Side-chain changes in a nanobody designed against acylphosphatase

The target was acylphosphatase from an uncultured Roseobacter sp.: MTCGAILTLTGQLSAESALPWIHHRGQLLNLAGWVRREDDQTIRMALAGPEPLIEAMEIACSLGPGDVLVDTITRARHTFDEKPDTFVML

The starting binder was a 118-residue nanobody: EVQLVESGGGLVQPGGSLRLSCAASGYISSIWVTGWYRQAPGKGREFVAAISSSGTTLYADSVKGRFTISRDNSKNTVYLQMNSLRAEDTAVYYCAAILRGGLRLKYWGQGTQVTVSS

The predicted pose of the binder on its target:
């Protein structure tokens, strides 16, 4: 059962390690999709995978790596035209 | 609004154990995730462990196998059992909660000191 979601993280996200950490976490969870930095306070990702793994990713991102403070996260439903196979950093 | 109160910190010898408690009050039915962070002097705040309302748990690699997070719903309390403590576990431990909703707001406790020293 594969779901699609957009997560938007806001906070103090300027640390250079933030995006690679999120990317690595998504790979560990075997999720597909993409992640990108919008600005120093915003990171956005699209995730495809089973709902429990998407929730695990959402939890991990909400808690964030040690050098990053995630203030808020929003989640919206997302539909992929074709299921992505990999999790890419844009 | 949610209030979080940590307790259970203290001084312990290396190899010892402590159990931290995070008691929640207020609109506790809206809590989605409760987690623990720690901050050593001069360092950034570091994720330790979390548990969701559905029972999903997550751990930092540095504590996996030594720390266990659990929840007692009857007491609205989340616990962090810390075993095999090391000097590098010395920090102020903070509880945090994330609420359900479109905008997932995070609330913090005031912290509890854990010191691992002989």
């Amino acid at each position: 059962m594969t779901c699609g979601a957009i997560l938007t993280l806001t906070g103090q996200l300027s640390a250079e390690s933030a995006l690679p950490w999120i990317h690595h976490r998504g790979q560990l969870l075997n999720l597909a999709g993409w992640v990108r930095r919008e600005d120093d306070q915003t990171i956005r990702m699209a995730l495809a995978g089973p709902e429990p793994l998407i929730e695990a990713m959402e939890i991990a991102c909400s808690l964030g790596p040690g050098d990053v403070l995630v203030d808020t996260i929003t989640r919206a439903r997302h539909t992929f035209d074709e299921k992505p196979d990999t999790f890419v950093m844009l | 609004e949610v209030q979080l109160v940590e307790s259970g910190g203290g001084l312990v010898q290396p190899g010892g154990s402590l159990r931290l408690s995070c008691a929640a009050s207020g609109y506790i039915s809206s809590i989605w995730v409760t987690g623990w962070y720690r901050q050593a002097p001069g360092k950034g705040r570091e994720f330790v462990a979390a548990i969701s309302s559905s029972g999903t748990t997550l751990y930092a690699d540095s504590v996996k196998g030594r720390f266990t997070i659990s929840r007692d719903n009857s007491k609205n309390t989340v616990y962090l059992q810390m075993n095999s403590l090391r000097a590098e576990d010395t920090a102020v431990y903070y509880c945090a909660a994330i609420l359900r909703g479109g905008l997932r707001l995070k609330y913090w406790g005031q912290g509890t000191q854990v010191t691992v020293s002989s």

The site spanned a target helix bearing E55, E58, I59, S62 and L63, and a strand including V70 to I73. The nanobody's CDR1, CDR2 and framework covered the hydrophobic I59 and L63, while CDR3 reached across to the strand. Every structure and binding outcome here came from computation, and none was measured. Numbering is sequential along each chain and follows no antibody scheme.

Step 1. Upon R104M in CDR3, the complex was predicted to form more readily, and the variant became the incumbent, the design on which further substitutions were made. Arginine had made a salt bridge to target E58 and a backbone hydrogen bond with I73. Methionine instead lay against target S62 and V70 through I73, pairing its backbone with D71. A flexible, nonpolar chain between helix and strand apparently outweighed the lost salt bridge.

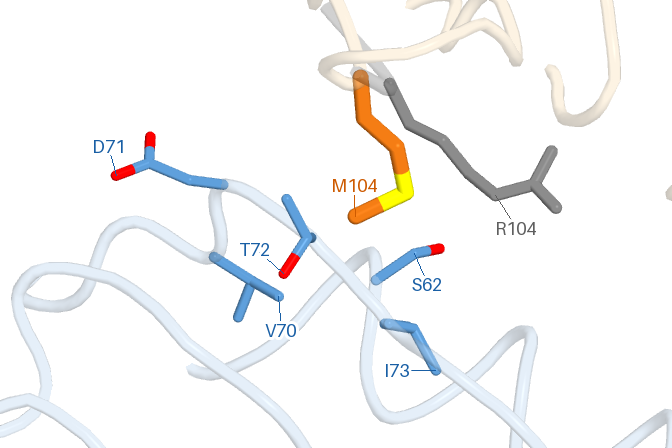
R104M beside target S62 and V70 to I73, with the old side chain gray (overlaid on the new pose), the new one orange and target residues blue. Only one of the repeated predictions is pictured each time, with dashes for its possible hydrogen bonds; the text follows the consensus of the predictions, so the two can differ.

Step 2. When V33P was introduced into CDR1, predicted binding weakened sharply. Valine had rested on target I59 and L63, and the proline variant could not be placed reliably. Proline restricts the backbone and lacks an amide hydrogen, so it may have distorted the loop.

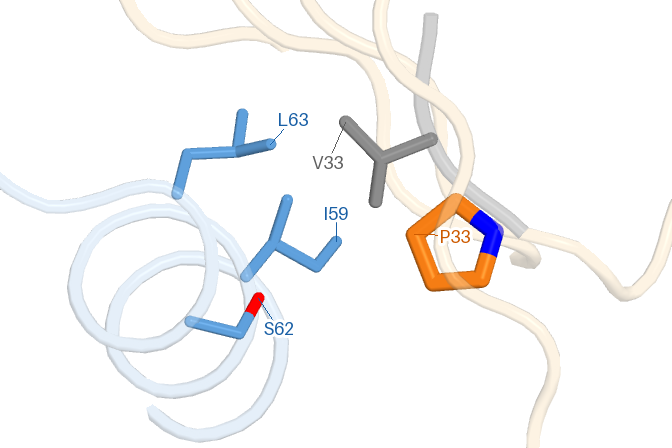
V33P with target I59, S62 and L63.

Step 3. Of the incumbent and the T56W variant, the incumbent was by far the better predicted binder. This CDR2 threonine had sat against target A56 and I59. No dependable pose emerged with tryptophan, perhaps because an indole needed more room than the helix left.

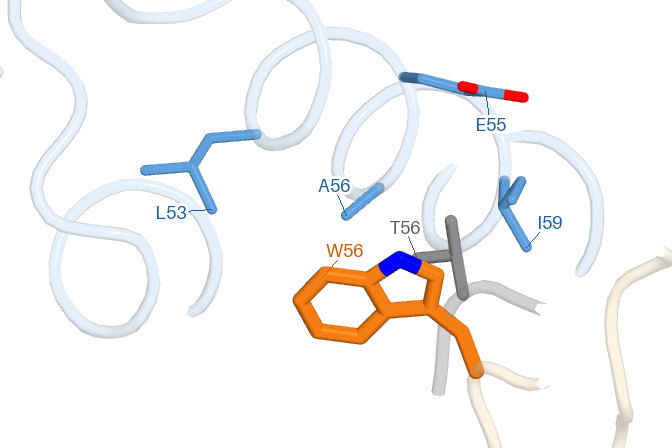
T56W near target E55, A56 and I59.

Step 4. With W32F in CDR1, the modelled binder held the target much less firmly. Tryptophan had covered target E58, I59 and S62, a partly polar stretch of helix. The variant's placement was uncertain, suggesting that an aromatic ring alone was not enough here.

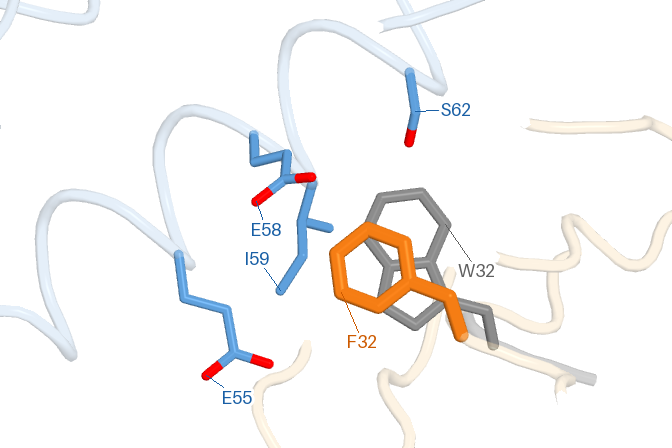
W32F facing target E55, E58, I59 and S62.

Step 5. All told, the V33M variant was expected to bind far more weakly. Methionine preserved the nonpolar character of valine but gave no convincing complex. The space over target I59 and L63 was probably too shallow for a longer chain.

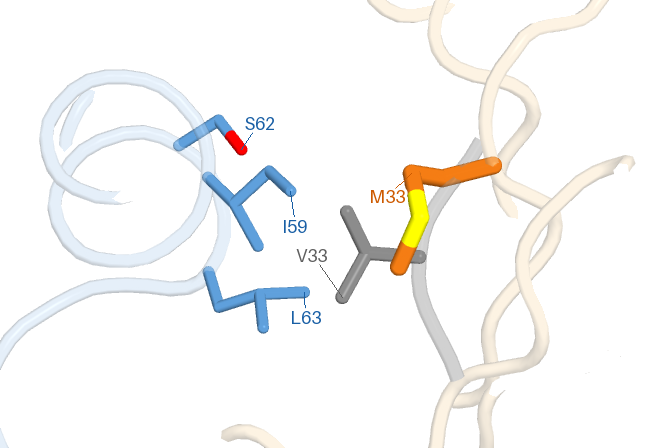
V33M alongside target I59, S62 and L63.

Step 6. The prediction for L58Y in CDR2 was greatly impaired binding. Leucine had fitted against target A56, I59 and A60, and the variant found no settled position. That small nonpolar patch may have suited neither a rigid ring nor its hydroxyl.

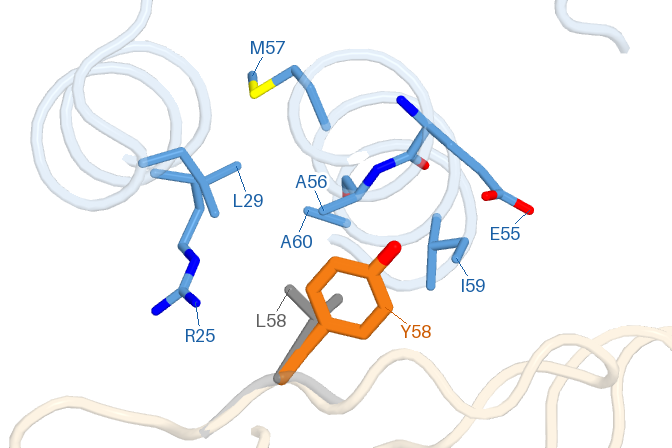
L58Y, overlaid on the earlier pose, with target residues including R25, A56, I59 and A60.

Step 7. Upon A50T in CDR2, the complex was predicted to form much less readily. Alanine had touched target L63. With no trustworthy pose for threonine, crowding of that leucine by a branched, partly polar side chain was only a plausible explanation.

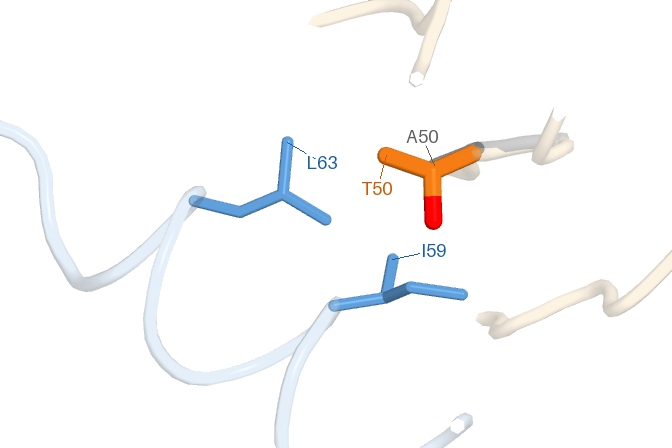
A50T, superposed on the earlier pose, by target I59 and L63.

Step 8. When L103I and K106T entered CDR3 together, computed binding weakened. Leucine had leaned on target D71, and lysine had hydrogen-bonded to the backbone of target L63. Threonine was probably too short to keep that bond, but the pose was unresolved and either substitution could have been responsible.

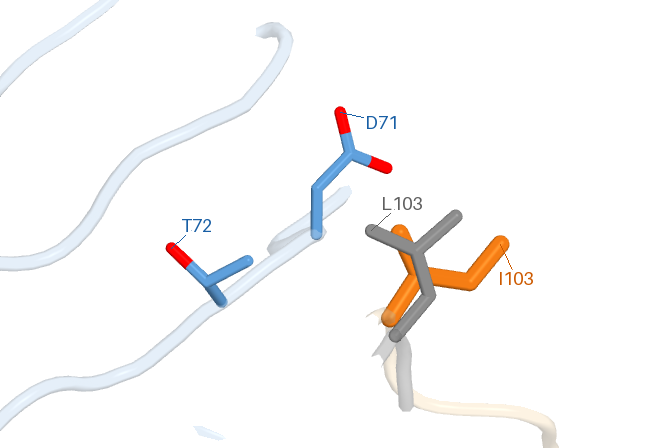
L103I next to target D71 and T72.

Step 9. Between the incumbent and the variant carrying V33K and K106R, the prediction strongly favored the incumbent. Valine's packing on target I59 and L63 and lysine's bond to the L63 backbone gave way to an uncertain pose. A long, charged chain at binder position 33 seemed the likelier problem, given step 5, although K106R was never tested alone.

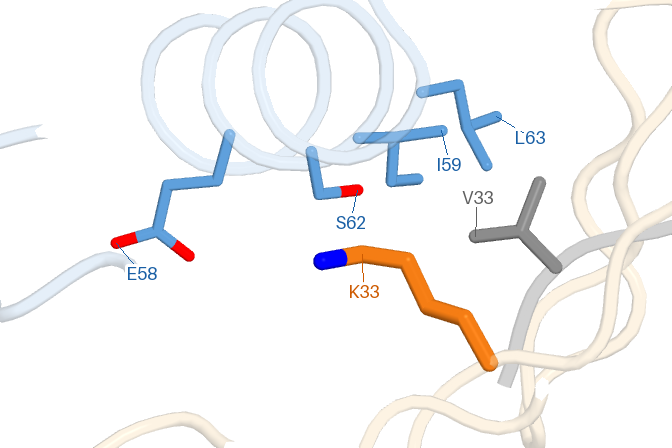
V33K among target E58, I59, S62 and L63.

Step 10. With R100Y in CDR3, the binder was predicted to grip the target far less firmly. In the incumbent, R100 formed a salt bridge with target E58, the former partner of binder R104. Tyrosine could not supply that charge, which may explain why no reliable complex emerged.

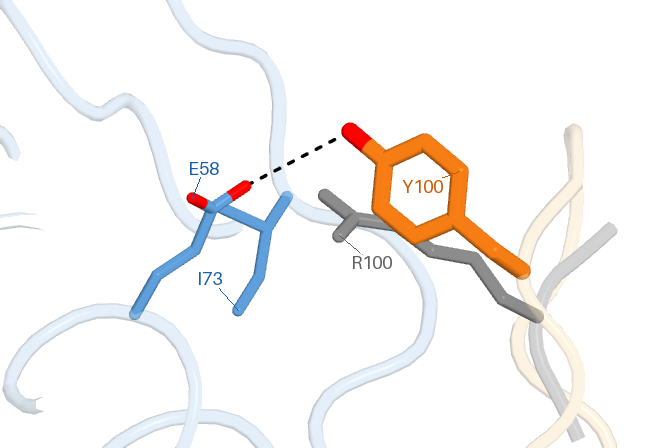
R100Y with target E58 and I73.

Step 11. Overall, the W32Y variant was expected to bind more strongly, and it became the incumbent. Tyrosine kept tryptophan's contacts with target I59 and S62 but left E58. Framework Y37 shifted its packing from target L63 to G66, and binder R100 gained a hydrogen bond to the target I73 backbone, while CDR2 gave up contacts with target E55 and A56. Since phenylalanine had fared badly, a ring with a polar group seemed preferred, though no hydrogen bond from the hydroxyl appeared to confirm this.

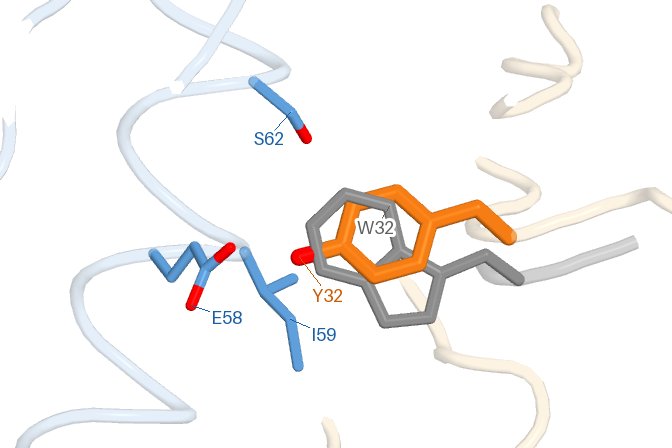
W32Y against target E58, I59 and S62.

Step 12. Modelling V33A with I98V gave improved binding, and both were carried forward. Alanine kept target L63 but let go of I59, while V98 in CDR3 settled onto target S62 and L63, which isoleucine had only grazed. Binder F47 and A50 lost contact with L63. The smaller side chains may have let the helix seat differently, but neither could be credited alone.

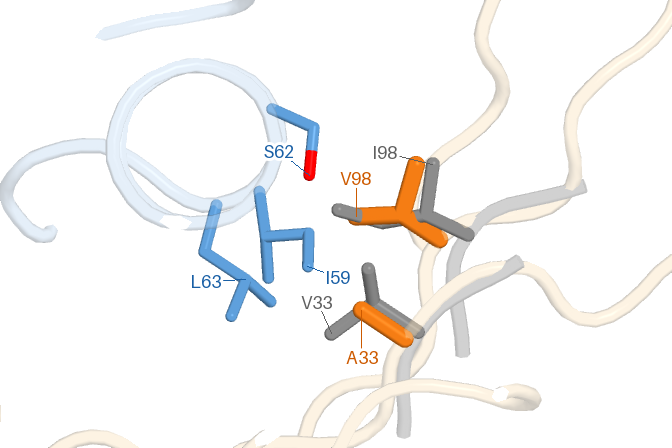
V33A and I98V around target I59, S62 and L63.

Step 13. Upon L58M, the modelled complex formed far less readily. Methionine touched target I59 and A60 just as leucine had, but binder T56 came off target I59 and binder M104 off target S62. Leucine's branched shape may have helped position the whole interface, although these modest changes hardly explained so large a drop.

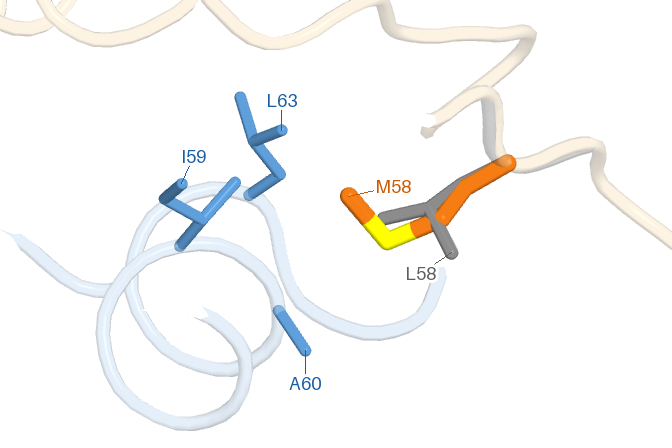
L58M with target I59, A60 and L63, the old binder overlaid on the new pose.

Step 14. When G35P and M104L were introduced, predicted binding fell steeply. Leucine reproduced methionine's contacts, including the backbone bond to target D71. Proline, in CDR1, pressed on target L63 where glycine had scarcely reached it, and binder Y32, A33 and V98 each lost a contact with target S62 or L63. That pointed toward proline disturbing the fit on the helix, without clearing leucine.

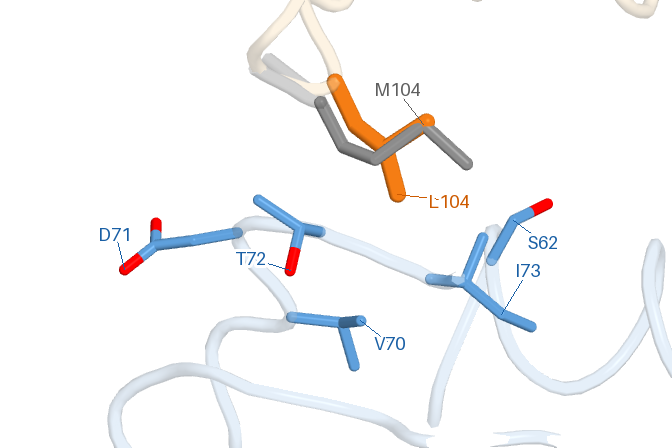
M104L beside target S62 and V70 to I73.

Step 15. Of the incumbent and the L103P variant, the incumbent was much the stronger predicted binder. Leucine had lain against target D71, whereas proline only brushed D71 and T72. Binder Y32 and A33 also lost helix contacts, so a constrained CDR3 backbone may have shifted the nanobody more widely.

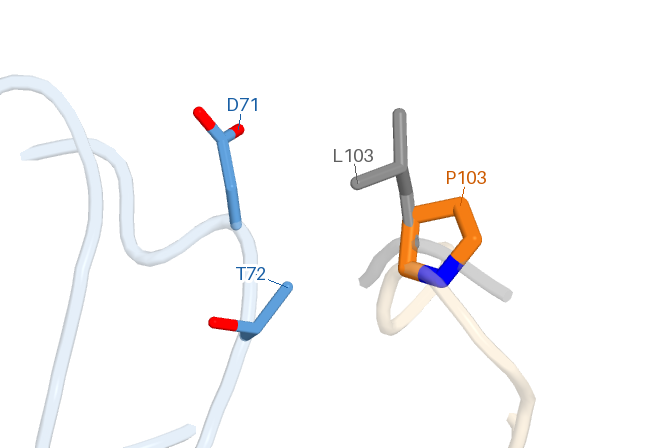
L103P near target D71 and T72.

Step 16. With S52Y and L58M in CDR2, the computed hold on the target was much looser. Serine had touched target I59, and leucine both I59 and A60, but the variant had no credible pose. L58M had already been very costly alone, so the effect of the bulky tyrosine remained unknown.

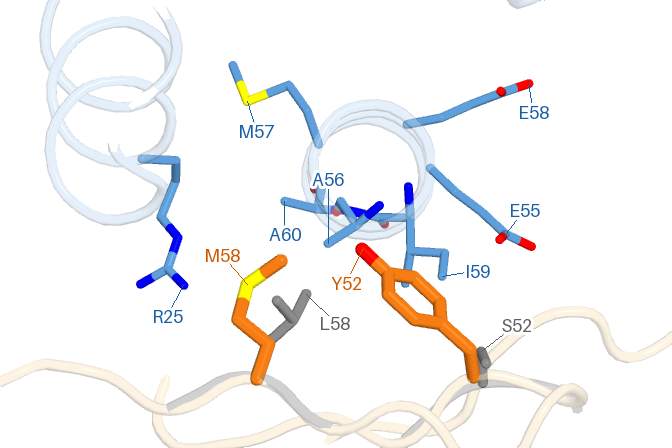
S52Y and L58M, laid onto the earlier pose, with target R25 and E55 to A60.

Step 17. On balance, the M104N variant was predicted to bind much more weakly. Asparagine kept the backbone pairing with target D71 and added hydrogen bonds to the backbones of S62 and V70. However, it lost methionine's contact with target I73, and binder L103 slipped off D71. The new bonds probably could not repay the lost hydrophobic packing and the cost of stripping water from an amide.

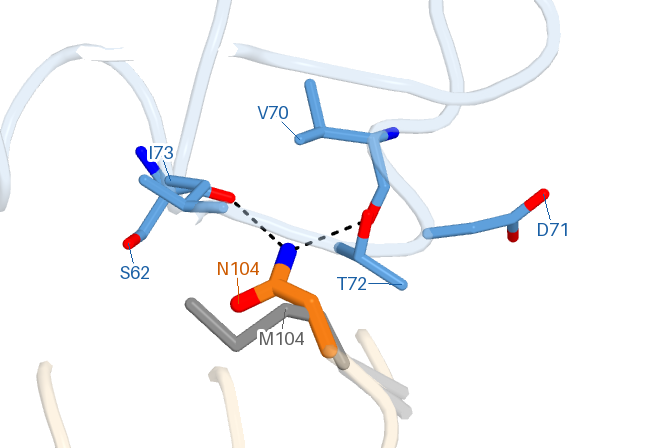
M104N alongside target S62 and V70 to I73.

Step 18. The computed result for A33F was severely impaired binding. Alanine had tucked against target L63, and the phenylalanine variant could not be positioned with any certainty. As with methionine earlier, the simplest reading was a lack of room.

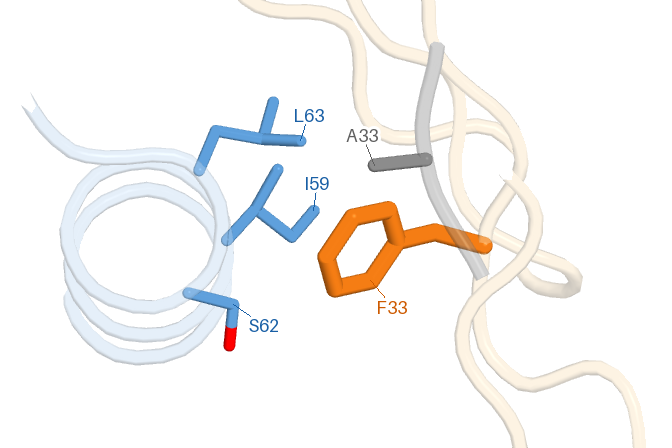
A33F facing target I59, S62 and L63.

Step 19. Upon S53T with M104N, the complex was expected to form far less readily. Neither residue at CDR2 position 53 made lasting contact with the target. This time asparagine touched only target T72, losing methionine's packing and the backbone bond to D71. Given step 17, M104N could have accounted for the decline by itself.

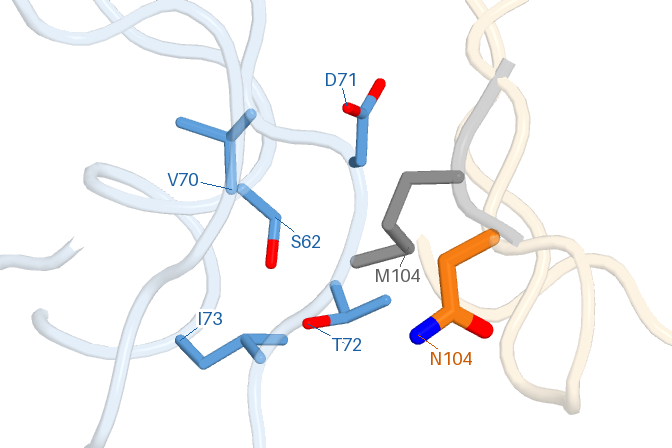
M104N with target S62, V70, D71, T72 and I73.

The best design overall came from step 12 and carried W32Y, V33A, I98V and R104M: EVQLVESGGGLVQPGGSLRLSCAASGYISSIYATGWYRQAPGKGREFVAAISSSGTTLYADSVKGRFTISRDNSKNTVYLQMNSLRAEDTAVYYCAAVLRGGLMLKYWGQGTQVTVSS

Its interface was modelled with confidence, and its predicted binding was far better than that of the starting nanobody.

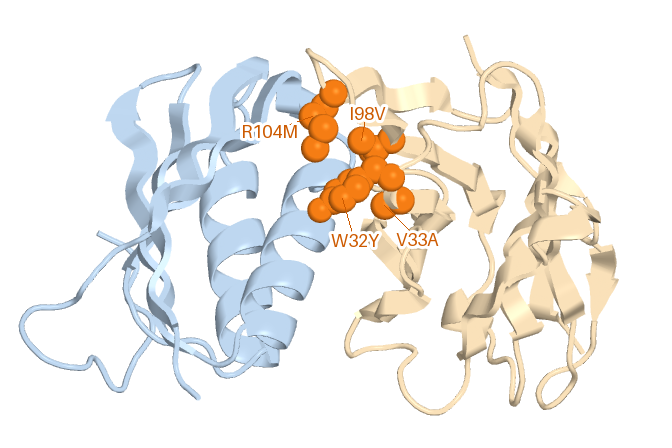
The whole final complex, with the target pale blue, the binder pale orange and the side chains changed from the start as orange spheres.

The predictions favored a binder that fitted closely around target I59, S62 and L63. On the binder, that meant tyrosine at 32, alanine at 33 paired with valine at 98, compact residues at 50 and 56, and leucine at 58. Toward the target strand they favored methionine at 104, reaching V70 and I73 and pairing its backbone with D71, with leucine beside it at 103. Polar anchors framed this packing: binder R100 paired with target E58, and binder Y37 and K106 bonded to the backbone at target L63. The changes to avoid, by these predictions, were extra bulk against the helix at binder positions 33, 50, 56 and 58, methionine at 58, phenylalanine at 32, proline in the contacting loops, loss of the charge at 100, and a short polar side chain at 104, even one that added hydrogen bonds.